The target is human probable carboxypeptidase X1 (CPXM1).

Target sequence: TGCPPLGLESLRVSDSRLEASSSQSFGLGPHRGRLNIQSGLEDGDLYDGAWCAEEQDADPWFQVDAGHPTRFSGVITQGRNSVWRYDWVTSYKVQFSNDSRTWWGSRNHSSGMDAVFPANSDPETPVLNLLPEPQVARFIRLLPQTWLQGGAPCLRAEILAC

Starting nanobody, numbered sequentially along the chain: EVQLLESGGGEVQPGGSLRLSCAASGFTFSSYAISWYRQAPGKQREWVSTIYSGGKTNYAESVKGRFTISRDNAKNTLYLQMSSLRAEDTAVYYCARHGSRSGYAYDYWGQGTLVTVKP

Predicted starting complex, target first:
Amino acid sequence: TGCPPLGLESLRVSDSRLEASSSQSFGLGPHRGRLNIQSGLEDGDLYDGAWCAEEQDADPWFQVDAGHPTRFSGVITQGRNSVWRYDWVTSYKVQFSNDSRTWWGSRNHSSGMDAVFPANSDPETPVLNLLPEPQVARFIRLLPQTWLQGGAPCLRAEILAC
Amino acid sequence: EVQLLESGGGEVQPGGSLRLSCAASGFTFSSYAISWYRQAPGKQREWVSTIYSGGKTNYAESVKGRFTISRDNAKNTLYLQMSSLRAEDTAVYYCARHGSRSGYAYDYWGQGTLVTVKP
Repeated sequence: TGCPPLGLESLRVSDSRLEASSSQSFGLGPHRGRLNIQSGLEDGDLYDGAWCAEEQDADPWFQVDAGHPTRFSGVITQGRNSVWRYDWVTSYKVQFSNDSRTWWGSRNHSSGMDAVFPANSDPETPVLNLLPEPQVARFIRLLPQTWLQGGAPCLRAEILAC
Repeated sequence: EVQLLESGGGEVQPGGSLRLSCAASGFTFSSYAISWYRQAPGKQREWVSTIYSGGKTNYAESVKGRFTISRDNAKNTLYLQMSSLRAEDTAVYYCARHGSRSGYAYDYWGQGTLVTVKP
């Protein structure tokens, strides 16, 4: 608690440190998965207001490379800001890694099972989830589990870290 | 099949009012932002106003304070209430649902309804 934002919203975390399992298009890529980012308004705008995985992606994930070992403590998510279509993730899991190859999950300490975090129910309202235990790692992934029925997994995010 | 049908256009005097409607079918209306555009003779189509699925609205500077966009999700209908009309508002008005493809909006447009504001 009380850890500051890592810097997705502020652009301190550069686009090159954001990756995803898939994207519906460039304008819905991981570089758009930043808290409070806003959609373009005109046909010529090449960007929308979220990261969105492809609809057929069975294992969607959004990944942030902090660049060095970092104590992750929480996640804030929003749905998709768009002039065309709203979508949002309704639950997700969180994973960590030091090398982007071997991953471990945030766990519900009392059950020993992977923690599932309740996420969004509208396009704009941010939802904060504190991790049950802060984790020291270089990489963090958000793994959408459920999302708006008939829609796609779309999110904007900020990471809390100290 | 996505369909959008505008109505409510006509002739008015300067300072007058009109209410335009756009009936939508063939998609989940409540999940999409819907916009009004207009095209005056000899000019390019210009954006007028957008209402987002959550109810947020946005307006072109030229119409702020005079036009109000609204939607009725139960009736799948978009509205544009126009007041304090000016000669420069003369145009064919279109409603549009923008596609979600990045870089190339996959627009669905109505046939348009003509608004004429007499000089």

All structures and outcomes here come from computational predictions of the binding interface, not from measurements.

## S100Y/R101P

The starting binder cannot be placed reliably on the target, so Ser100 and Arg101, in its CDR3 loop, have no known partners. Is the S100Y/R101P variant predicted to be worse at binding? No, it is equally poor. Adding an aromatic ring and a rigid proline leaves the placement uncertain, and the start remains the running best.

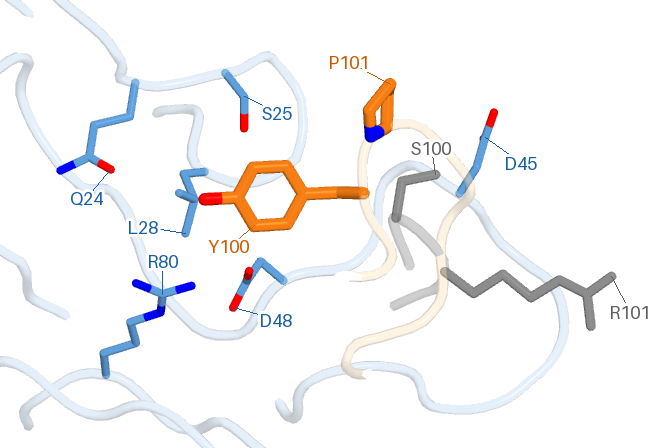
S100Y/R101P near target Gln24, Leu28 and Asp48, with the old binder overlaid on the new pose, old side chains gray, new ones orange and target residues blue. Throughout, dashed lines are the polar contacts of just the one model drawn; the text counts only contacts that most of the models share.

## Y52I/G54L/G99Y

Binder Tyr52 and Gly54 in CDR2 and Gly99 in CDR3 likewise have no assignable contacts. Is predicted binding impaired by Y52I/G54L/G99Y? No, it stays as weak as before. These hydrophobic side chains bring no convincing binding mode and are dropped.

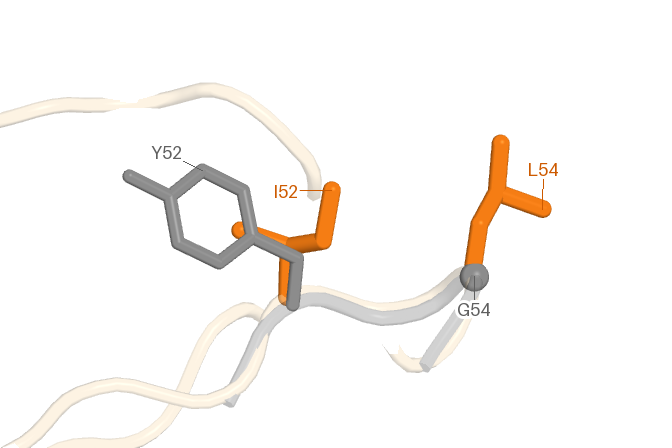
Y52I/G54L, with the old binder overlaid on the new pose and no target residue close enough to draw.

## S31H/S100Y

Binder Ser31 in CDR1 and Ser100 also lack defined partners. How does S31H/S100Y compare with the running best? It probably matches that poor reference. The model still finds no dependable site, so we keep the start.

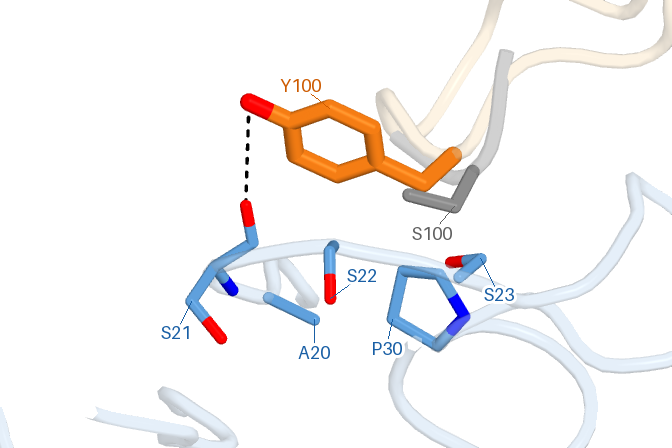
S100Y near target Ser21, Ser22 and Pro30, with the old binder overlaid on the new pose.

## S53T/N58K

Ser53 and Asn58 lie in the binder's CDR2, again without established contacts. Does S53T/N58K give better affinity than the running best has? Yes, far better predicted affinity, and this design becomes the running best.

The binder now settles against the target's loops. Its Thr53 hydrogen-bonds to the backbone of target Ser82 and Val83, lies against Val83 through Tyr86, and bonds to Tyr86 through its own backbone. Binder Lys58 forms a salt bridge with target Glu42. Threonine keeps serine's hydroxyl and adds a methyl group that may improve the fit, while lysine suits an acidic patch. Since they arrive together, neither can take sole credit.

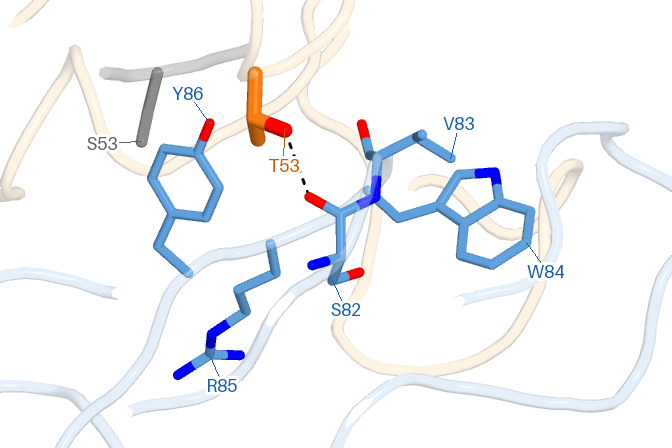
S53T beside the target loop from Ser82 to Tyr86.

## T50R/R101P

Binder Thr50 in CDR2 has no consistent partner, while Arg101 hydrogen-bonds to the backbone of target Gln24. Is the T50R/R101P variant worse at binding? No, it is predicted to be better, and both substitutions are carried forward.

Arg50 pairs with target Asp43 and rests against Trp84, and Pro101 nestles among target Leu28, Leu46, Tyr47 and Asp48. Elsewhere in the binder, Tyr52 reaches target Trp84, Gly103 gains a backbone hydrogen bond with Asp43, and Lys58 switches from Glu42 to Asp43. The bonds from binder Thr53 to Tyr86 and Ser100 to Gln24 disappear. The new charge pairing and nonpolar contact plausibly outweigh those losses.

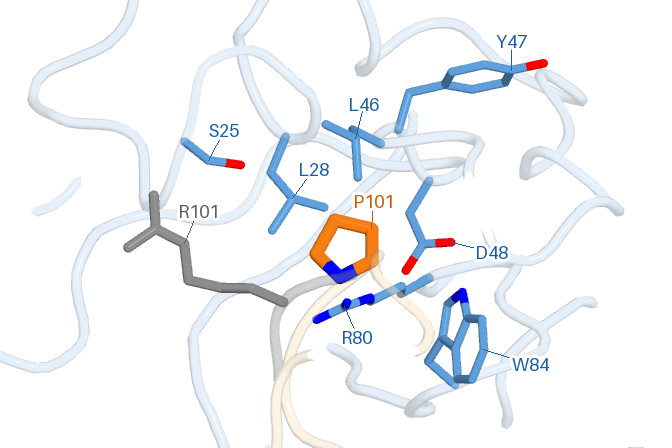
R101P among target Leu28, Leu46, Tyr47 and Asp48.

## S31H/H98Y/G99D

Binder Ser31 touches target Tyr86 and shares a backbone hydrogen bond with it. In CDR3, His98 leans on target Trp84, and Gly99 grazes Arg80 and Arg85. Is binding impaired by S31H/H98Y/G99D? No, it is predicted to be preserved, and the running best stands.

His31 extends its contacts to target Trp88 and Leu148, Tyr98 stays on Trp84, and Asp99 pairs with Arg85. Among other shifts, however, binder Tyr32 loses its hydrogen bond to Arg85 and Pro101 leaves Leu28. The gains and losses may simply cancel.

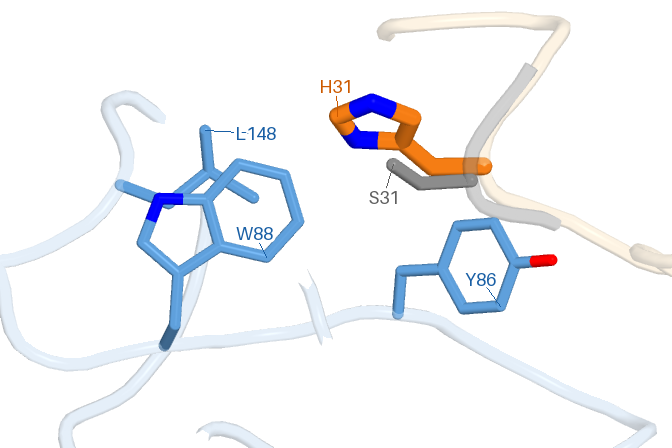
S31H with target Tyr86, Trp88 and Leu148.

## S31H/G99D/S100Y/S102R

Binder Ser31 and Gly99 start from those same contacts. Ser100 only brushes target Arg80 and Trp84, and Ser102 skims target Asp43, Leu46 and Trp84. How does S31H/G99D/S100Y/S102R affect this binder? It probably outperforms the running best by a slight margin, and takes its place.

His31 again spans target Tyr86, Trp88 and Leu148, and Asp99 forms a salt bridge with Arg85. Tyr100 lies against target Leu28 and Asp48 and hydrogen-bonds to the Leu46 backbone. Arg102 hardly reaches Leu46, and binder Gly103 loses its bond to Asp43. Larger side chains may fill space that the small ones leave open. S31H/S100Y does nothing for the starting binder, so any benefit from that pair seems to depend on the other substitutions.

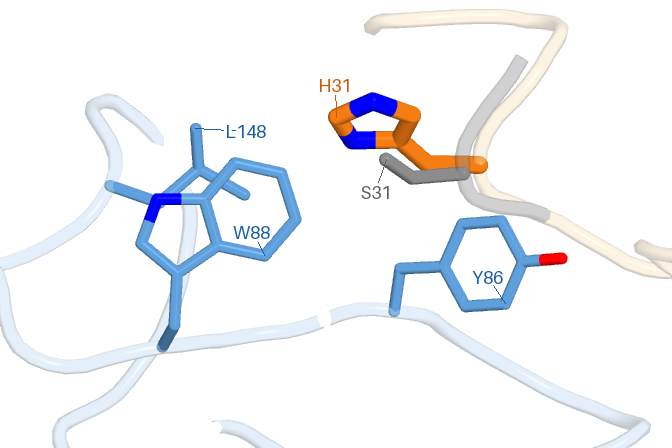
S31H beside target Tyr86, Trp88 and Leu148.

## Y106F

Binder Tyr106, late in CDR3, makes no lasting contact with the target. Does Y106F give better affinity? No, predicted affinity is about equal, and the substitution is left behind.

Phe106 is just as uninvolved, which may be why the hydroxyl is dispensable here. Binder Lys58 picks up target Glu42 and Arg102 meets Ser25, without evident benefit.

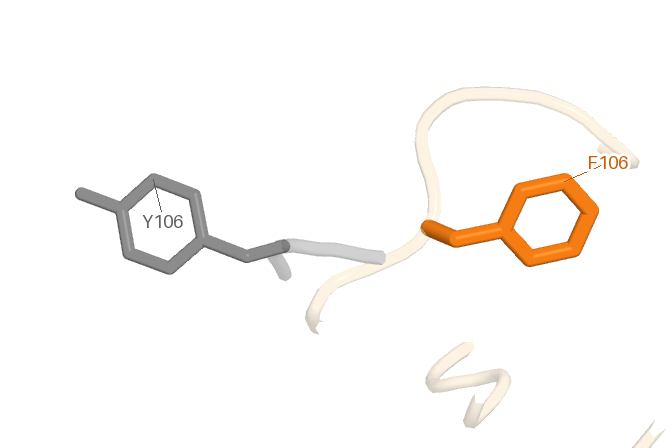
Y106F, with the old binder overlaid on the new pose and no target residue near enough to show.

## K56R/Y106F

Like Tyr106, binder Lys56 in CDR2 has no regular partner. Is the K56R/Y106F variant worse at binding? No, it is computed to be equivalent, so the running best is unchanged.

Arg56 hydrogen-bonds to the backbone of target Leu41, while Phe106 remains unengaged. Binder Asp99 loses its salt bridge to Arg85, which may offset the new bond.

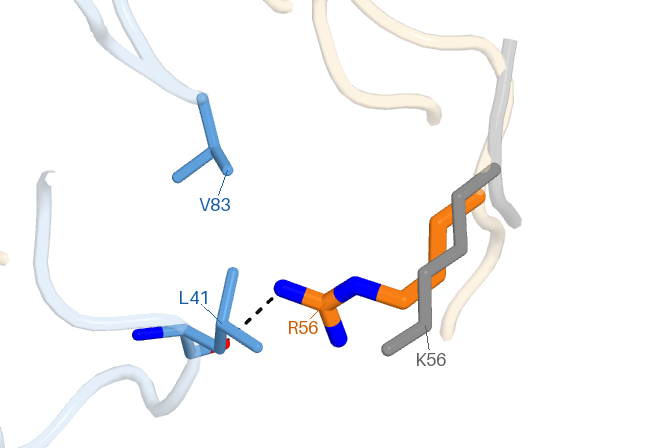
K56R with target Leu41 and Val83.

## K56R

Now only the unpartnered binder Lys56 changes. Is binding impaired by K56R? Not at all; it is predicted to be enhanced, and this becomes the running best.

Arg56 again reaches the backbone of target Leu41, and this time the salt bridge to target Arg85 survives. Arginine's broad guanidinium group probably reaches a backbone carbonyl more readily than lysine's amine does. The previous design suggests that Y106F masks this gain, though it is unclear how.

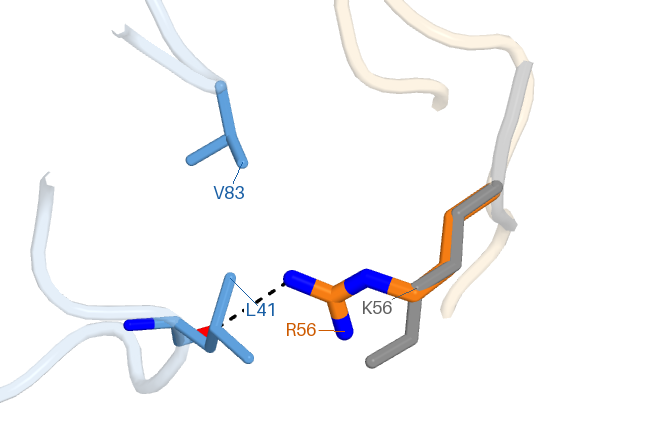
K56R near target Leu41 and Val83.

## D99E/A105D/Y106F

In the binder's CDR3, Asp99 pairs with target Arg85, while Ala105 and Tyr106 have no stable contacts. How does D99E/A105D/Y106F compare with the running best? It probably matches it, and is not adopted.

None of the new residues engages the target consistently, so glutamate keeps the charge but loses the bridge, perhaps because of its extra length. Binder Arg102 also gives up a salt bridge it has with Glu55 in the running best. New contacts from binder Tyr100 to Tyr47, and from Pro101 to Gln24 and Ser25, may compensate.

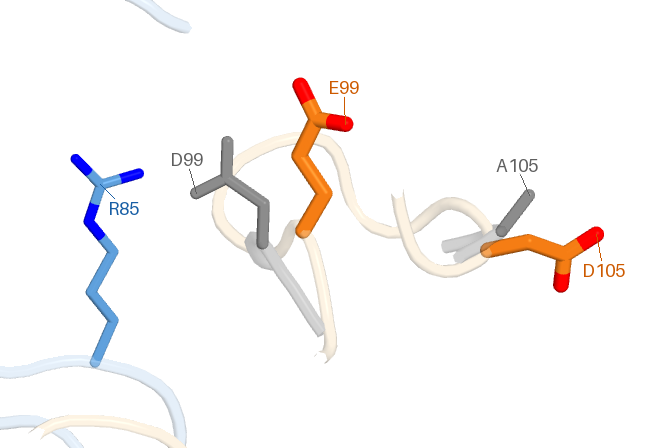
D99E/A105D with target Arg85.

## H98Y/A105D/Y106F

Binder His98 rests on target Trp84, with Ala105 and Tyr106 still unengaged. Does H98Y/A105D/Y106F give better affinity? No, modelled affinity is about equal, and we keep the running best.

Tyr98 also rests on Trp84, suggesting that either ring serves, and Asp105 and Phe106 find no partner. Nearby contacts reshuffle: binder Asp99 gains a bridge to target Arg80, for example, while Pro101 trades Leu28 for Tyr47.

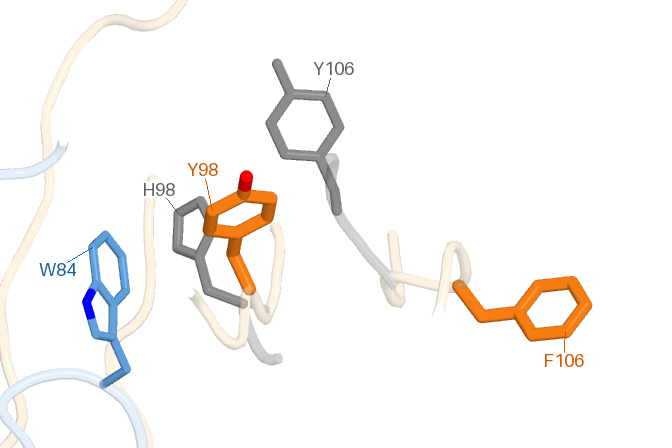
H98Y/Y106F with target Trp84.

## K58N/A105D/Y106F

Binder Lys58 forms a salt bridge with target Asp43, whereas Ala105 and Tyr106 offer no persistent contact. Is the K58N/A105D/Y106F variant worse at binding? No, it is predicted to be equivalent, and the running best stays.

Asn58, the original residue, only grazes Asp43, and positions 105 and 106 remain idle. Binder Tyr100 loses bonds to target Asp45 and Arg80, and Arg102 parts from Glu55. The contacts do not explain why these losses are tolerated.

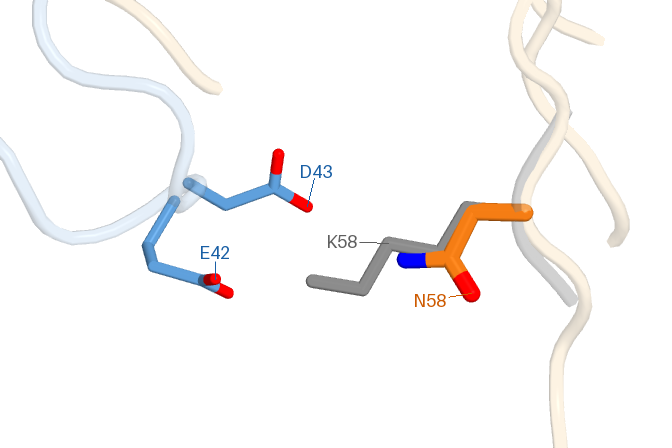
K58N with target Glu42 and Asp43.

## G54L

Binder Gly54, next to Thr53, makes only glancing contact with target Tyr86. Is binding impaired by G54L? Yes, it is predicted to be impaired, so glycine stays.

Leu54 makes no more of Tyr86 despite its bulk. Binder Tyr100 loses its bonds to target Asp45 and Arg80, and Pro101 leaves Leu28, although other contacts appear, including a bridge from binder Asp99 to Arg80. Glycine may allow a CDR2 turn that leucine strains, but the contacts alone do not settle the cause.

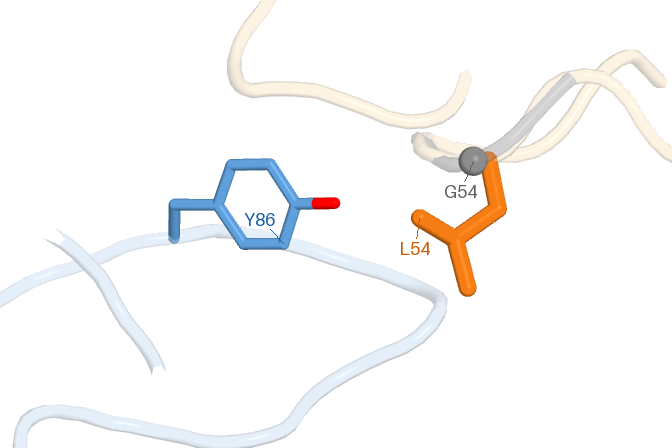
G54L beside target Tyr86.

## K58N/A105S/Y106F

We again begin with binder Lys58 paired to target Asp43, and Ala105 and Tyr106 without partners. How does K58N/A105S/Y106F affect the binder? It probably underperforms the running best, and is set aside.

Asn58 cannot keep the salt bridge, and neither Ser105 nor Phe106 engages the target. Binder Tyr100 loses its bond to Arg80, while Pro101 gains contact with Gln24. The missing charge cannot be the whole reason, because the same design with Asp105 holds level. The contacts leave that difference unexplained.

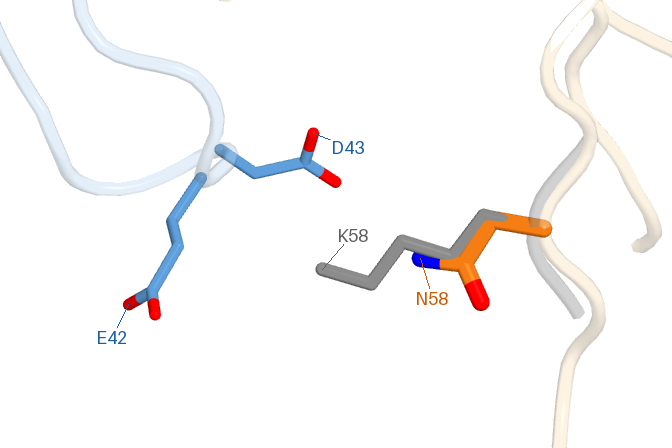
K58N near target Glu42 and Asp43.

## What the target asks of a binder

The best design overall carries S31H/T50R/S53T/K56R/N58K/G99D/S100Y/R101P/S102R. It is predicted to bind far better than the start, with moderate confidence in the modelled interface.

Its sequence: EVQLLESGGGEVQPGGSLRLSCAASGFTFSHYAISWYRQAPGKQREWVSRIYTGGRTKYAESVKGRFTISRDNAKNTLYLQMSSLRAEDTAVYYCARHDYPRGYAYDYWGQGTLVTVKP

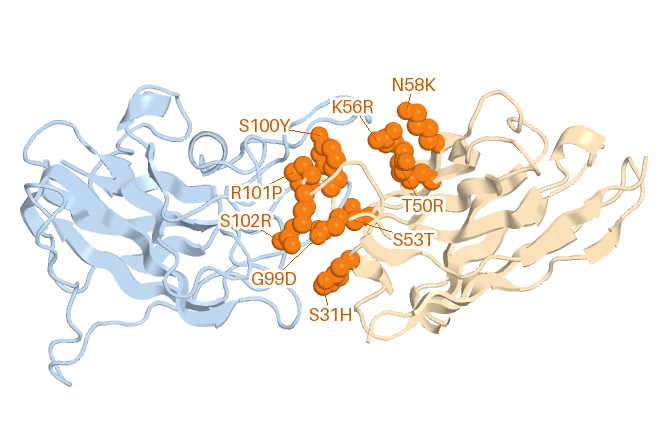
The whole final complex, with the target pale blue, the binder pale orange and side chains that differ from the start as orange spheres.

The predictions favor a binder that wraps the target loop from Ser82 to Tyr86. Binder His31, Ala33 and Thr53 hydrogen-bond to its backbone, and the side chains of Arg50, Tyr52, His98 and Tyr100 gather around target Trp84. This suggests a compact hydroxyl-bearing residue at binder position 53 and rings at 31, 52, 98 and 100, with proline at 101 meeting target Leu28.

Around that core, they favor complementary charges: binder Arg50 and Lys58 facing target Asp43, Arg102 facing Glu55, and Asp99 facing Arg85. The bridges from 58, 99 and 102 can each be lost in some designs without a predicted cost. Arginine at binder position 56, bonding to the backbone of target Leu41, is the only gain traced to a single substitution.

The predictions argue against leucine in place of binder Gly54 and against combining K58N with A105S/Y106F. They give little reason to alter positions 105 and 106, where none of the side chains tried takes hold of the target.